Designing a minibinder against the receptor-like kinase At3g14840

The target sequence comes from the probable leucine-rich repeat receptor-like serine/threonine-protein kinase At3g14840, of rosids: MTALTSLSIATNSFSGPIPKELGNLKELTMLAFGSNNFSGTLPPELGNLVKLKELYMDSCRFSGEIPSTFAKLTNMQLL

The starting design is an 88-residue minibinder: SNRELIADPREDKNGDVIITFRKPDGTPFADEEDARVIFEALRLLLPILSRKMPDMSEEEFIEYFRRQGFFGVKEGIFRIPKKYRKNQ

Here is the predicted structure of the unmutated complex.
Amino acid sequence: MTALTSLSIATNSFSGPIPKELGNLKELTMLAFGSNNFSGTLPPELGNLVKLKELYMDSCRFSGEIPSTFAKLTNMQLL
Amino acid sequence: SNRELIADPREDKNGDVIITFRKPDGTPFADEEDARVIFEALRLLLPILSRKMPDMSEEEFIEYFRRQGFFGVKEGIFRIPKKYRKNQ
């Protein structure tokens, strides 16, 4: 059983689209990739992270709508 | 059985990605089970953060880097040289 529950790649110079393979990290409770040069649309596969409580994606260059699969993220903290 | 692990990959000035692993409570990595947990996390992260040589498994890639001095298991540090980065 993997123990990876938190991943931050925030505040770097990463660019291009968010890799859909991040949706494979199903034990994550926190994912941060904000403050980068990421672009394109958010991959629907992030909706697979059903244990996620915190997601930080601000200060990037994303376009399009939030994927409908994000409705599966029922453990996210509300504002 | 429930060993939590934080991974914090950061780009350095040379374009290498340095993955720093740590425990949420800040205690050091001490035993072979800690090492196994870090190896398992690397097997999940490497397809995301790196490109590996053809015909090399993730385990072979990790061990190759260990021999090259790019993997300090006790320190919880794994270096991905720029030429092996996924976003190159």

The site centers on the target's short strand, made up of Ser6, Leu7 and Ser8, and the loops on either side. The binder's first strand runs alongside it, pairing backbone to backbone through Leu5 and Ala7. From the binder's first helix, Leu44, Leu45 and Ile48 cover a largely nonpolar surface that includes target Leu4, Leu7, Pro19, Leu22 and Leu25, while binder Val17 rests against target Phe14. All structures and binding effects here are computed and would need experiments to confirm them. Each variant is compared with the incumbent, the best design up to that point.

P9N, in the binder's first strand, is predicted to weaken binding. The proline lies against target Leu7 and Ile9, and a polar amide may suit these nonpolar neighbors poorly. The variant has no reliable pose, so its contacts cannot be read.

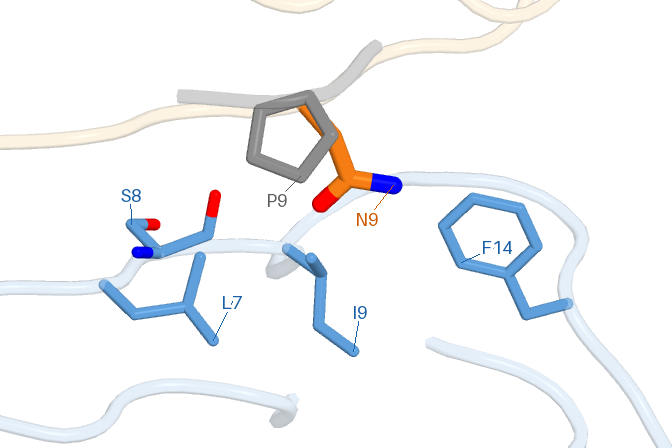
P9N laid onto the earlier design's pose near target Leu7, Ser8, Ile9 and Phe14, with the old side chain gray, the new one orange and target residues blue. The close-ups each come from a single predicted structure, whose polar contacts are dashed; the text goes by what most predictions agree on, which may be fewer bonds.

V37E, in the first helix, brings a predicted gain and becomes the incumbent. Valine only grazes target Ala3, whereas glutamate packs against it. The benefit may come from the longer reach, since no charge pairing appears.

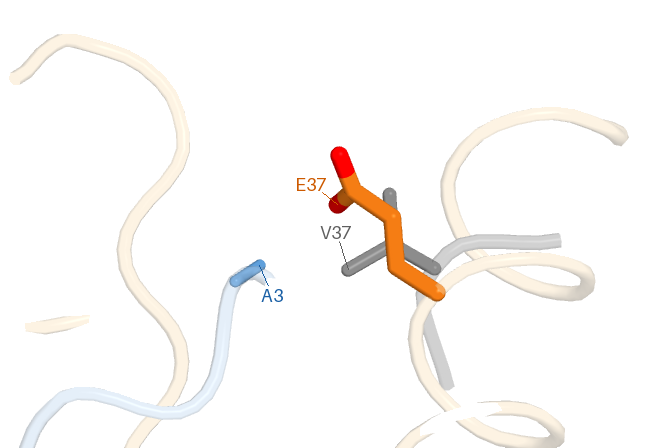
V37E beside target Ala3.

L5W/P9L/E37L leaves predicted binding about level and is not kept. In the strand, binder Trp5 pairs with target Thr5 and Ser6 instead of Ala3 and Thr5, and Leu9 gains a backbone hydrogen bond to target Ser8 but gives up contact with Leu7. In the helix, Leu37 loses target Ala3 and merely brushes Thr2. Gains and losses may cancel, but the three effects cannot be separated.

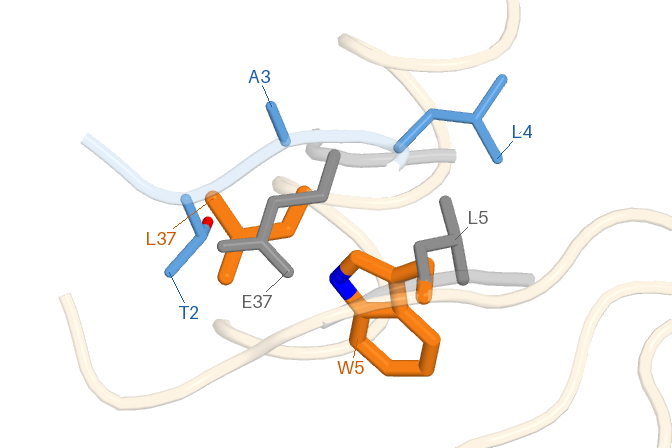
L5W and E37L with target Thr2, Ala3 and Leu4.

With E4I, in the loop before the first strand, the design is expected to be a weaker binder. Both side chains lie against target Thr5, so the contacts offer no explanation, though a polar residue may suit this spot better.

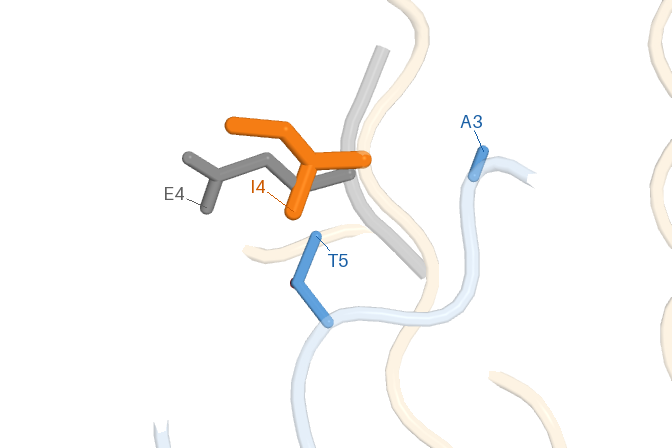
E4I near target Ala3 and Thr5.

A7V, in the middle of the paired strand, is a predicted loss. Valine adds packing against target Leu4 and Leu7, but of alanine's backbone bonds to Ser6 and Ser8, only the first survives. Binder Leu49 reaches target Phe14, while binder Leu5, Leu44 and Ile48 each lose a contact. The extra bulk probably disturbs the fit around it.

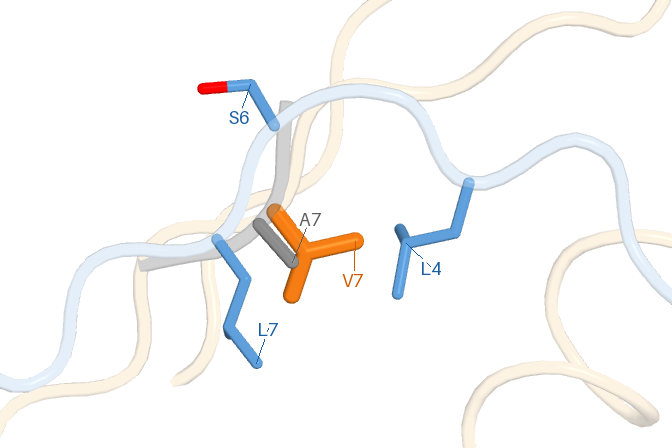
A7V among target Leu4, Ser6 and Leu7.

L5V, in the same strand, is predicted to weaken binding sharply. Valine keeps leucine's backbone bonds to target Ala3 and Thr5 and its packing on Ala3, so the contacts do not account for the drop.

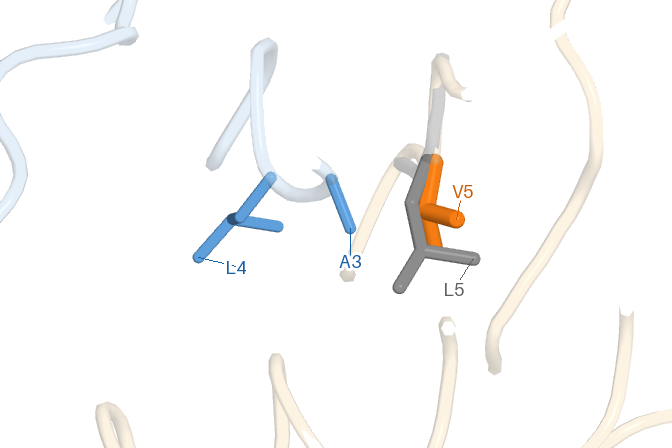
L5V next to target Ala3 and Leu4.

E11R, farther along the strand, is expected to give a weaker binder. Arginine retains the backbone hydrogen bond to target Asn12 and trades packing on Phe14 for packing and a hydrogen bond at Ser13. Binder Pro9 also loses its bond to Asn12. The new contacts apparently do not repay these losses.

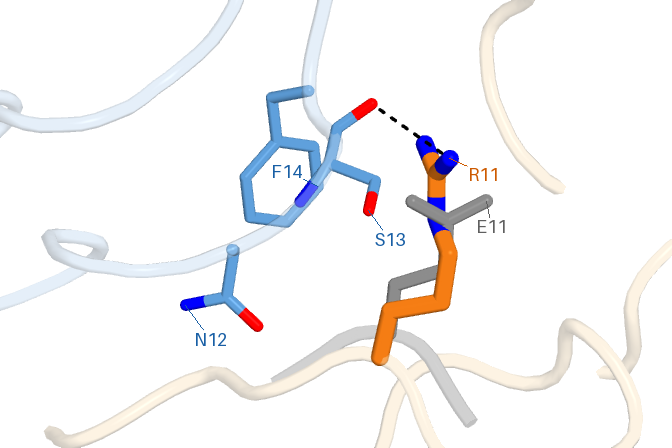
E11R with target Asn12, Ser13 and Phe14.

P9A yields a large predicted gain and takes over as the incumbent. Alanine gives up the contact with target Leu7, keeps the packing on Ile9 and the bond to Asn12, and adds a backbone hydrogen bond to Ser8. Proline has no amide hydrogen to donate, so replacing it plausibly extends the strand pairing. That cannot be the whole story, because asparagine also has one, and leucine made the same bond in a variant with no net gain. A small nonpolar side chain seems to matter too.

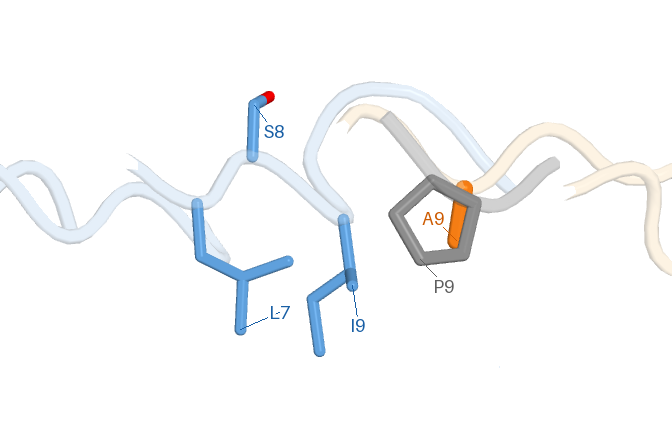
P9A alongside target Leu7, Ser8 and Ile9.

R10K/E40N/L44A is predicted to strengthen binding, and all three changes are carried forward. In the strand, binder Lys10 hydrogen-bonds to the backbone of target Ala10, which arginine hardly reached. In the helix, Asn40 bonds to the backbone of target Met1, where glutamate made only glancing contact. Ala44 gives up most of leucine's packing on target Thr2 and Leu25, and binder Glu37 comes off Ala3. The new hydrogen bonds may outweigh the lost packing, though no single change can be credited.

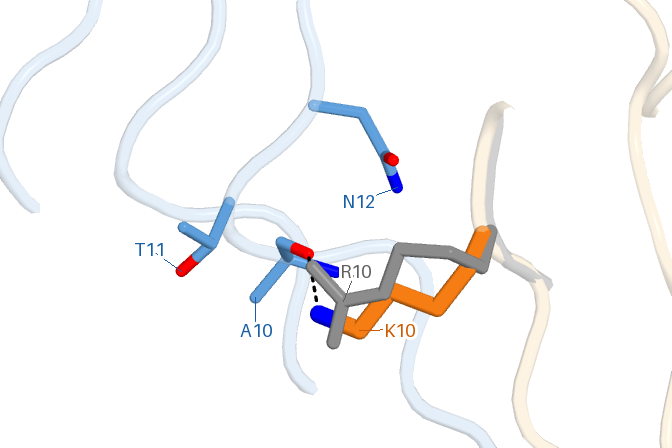
R10K near target Ala10, Thr11 and Asn12.

T20I, in the second strand, makes no appreciable difference to predicted binding and is set aside. Neither residue holds a contact with the target. Elsewhere the contacts reshuffle: binder Asn87 picks up target Phe14 and Ser15, for example, while Asn40 loses Met1.

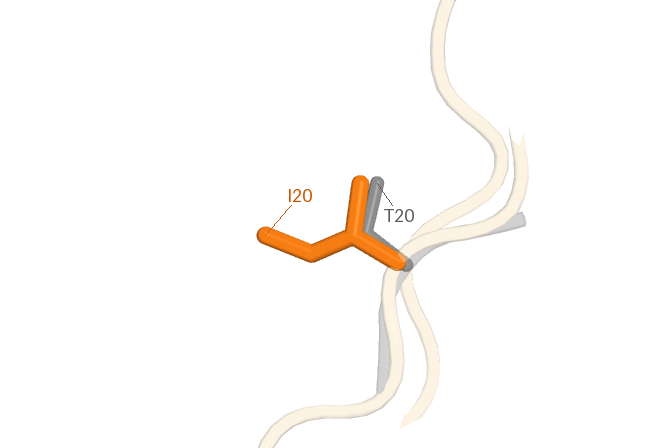
T20I, with no target residue close enough to draw.

K10S comes out as a predicted loss. Serine is probably too short to replace lysine's hydrogen bond to the backbone of target Ala10, and it only skims Asn12 and Phe14. Binder Pro47 also loses contact with target Glu21.

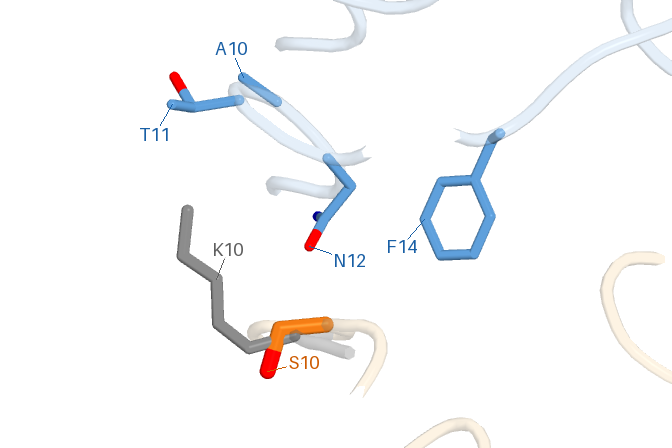
K10S with target Ala10, Thr11, Asn12 and Phe14.

A7W/A9S/N40V is expected to be a much weaker binder. The pose shifts, with binder Trp7 losing the backbone bond to target Ser6, and binder Ser9 losing both the bond to target Ser8 and the packing on Ile9. Val40, which has no polar group on its side chain, makes no bond to target Met1. Crowding at position 7 would agree with the valine result, but any of the three changes could contribute.

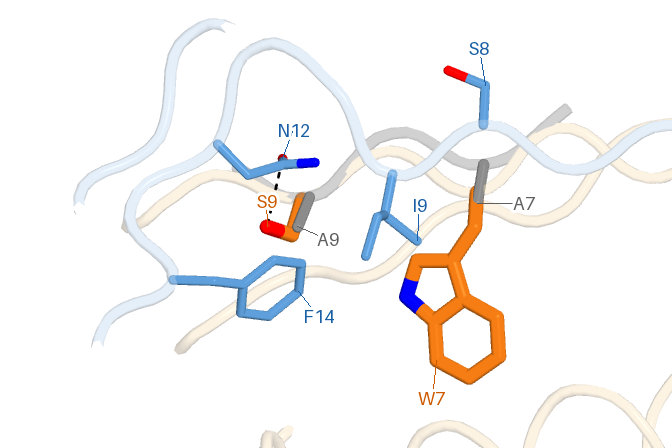
A7W and A9S with target Ser8, Ile9, Asn12 and Phe14, the old binder laid onto the new pose.

G76P, in a binder loop, leaves predicted binding essentially unchanged, and the incumbent stands. Neither residue engages the target. Binder Asn87 gains contacts while Asn40, Pro47 and Lys86 lose theirs, to no net effect.

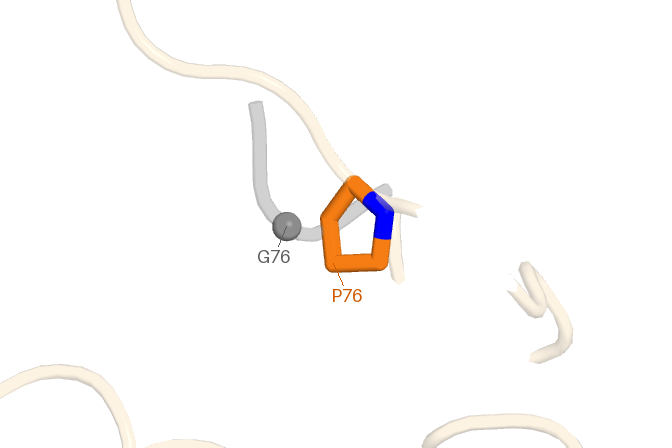
G76P, with no target residue near enough to show.

R85Y, in the loop near the binder's C-terminus, produces a large predicted loss. Arginine packs against target Phe14, but tyrosine finds no lasting contact, and binder Ala9 also loses its packing on target Ile9. Arginine's long, flexible chain may reach the phenyl ring in a way that a rigid aromatic side chain cannot.

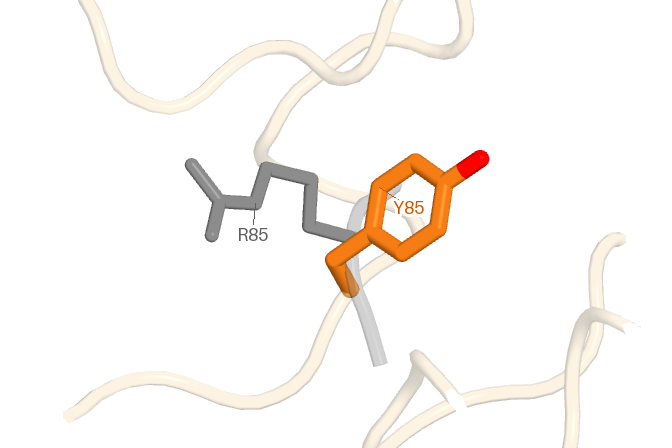
R85Y with the old binder laid onto the new pose and no target residue close enough to draw.

F29I/L46Q/G76P is expected to bind about as well as the incumbent and is not adopted. The two loop positions and helix position 46 have no sustained target contact before or after, which probably explains the small effect.

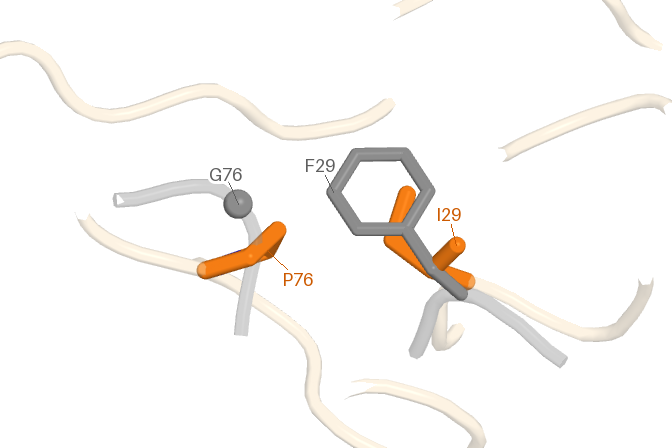
F29I and G76P, with no target residue within drawing range.

K10Y is predicted to weaken binding. Tyrosine loses the hydrogen bond to target Ala10 and only grazes Asn12, and binder Ala9 slips off target Ile9. Together with serine, this suggests that lysine's reach and terminal amine suit the backbone here better than a hydroxyl does.

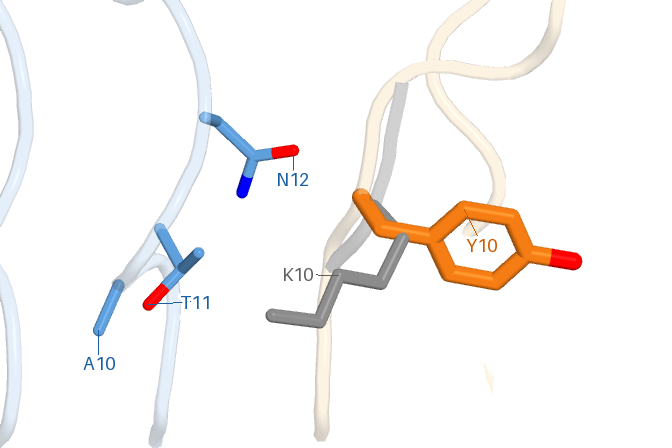
K10Y near target Ala10, Thr11 and Asn12.

The best design carries P9A/R10K/V37E/E40N/L44A. It has a confidently modelled interface and is expected to be a much stronger binder than the start: SNRELIADAKEDKNGDVIITFRKPDGTPFADEEDAREIFNALRALLPILSRKMPDMSEEEFIEYFRRQGFFGVKEGIFRIPKKYRKNQ

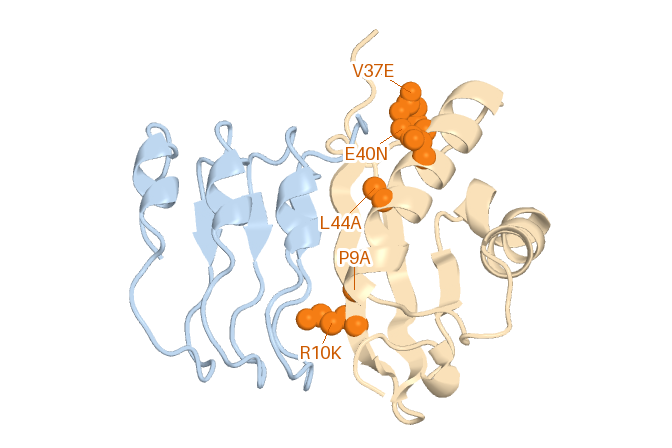
The final complex, with the target pale blue, the binder pale orange and the side chains that differ from the start as orange spheres.

The predictions favor a binder whose first strand pairs with the target's backbone from Ala3 through Ser8, using leucine at binder position 5 and small alanines at 7 and 9. They favor glutamate at 4 and 11, the latter bonding to target Asn12 and Ser13, and lysine at 10 to reach the Ala10 backbone. In the helix, Leu45 and Ile48 supply nonpolar cover for the target's leucines and Pro19, though neither was varied. Glutamate is preferred to valine at 37, while Asn40 and Ala44 are supported only as part of a group. Binder Val17 and the long chain of Arg85 pack against target Phe14.

The predictions argue against isoleucine at 4, valine at 5, added bulk at 7, proline or asparagine at 9, serine or tyrosine at 10, arginine at 11 and tyrosine at 85. The changes tried away from the interface, at 20, 29, 46 and 76, offer no predicted benefit.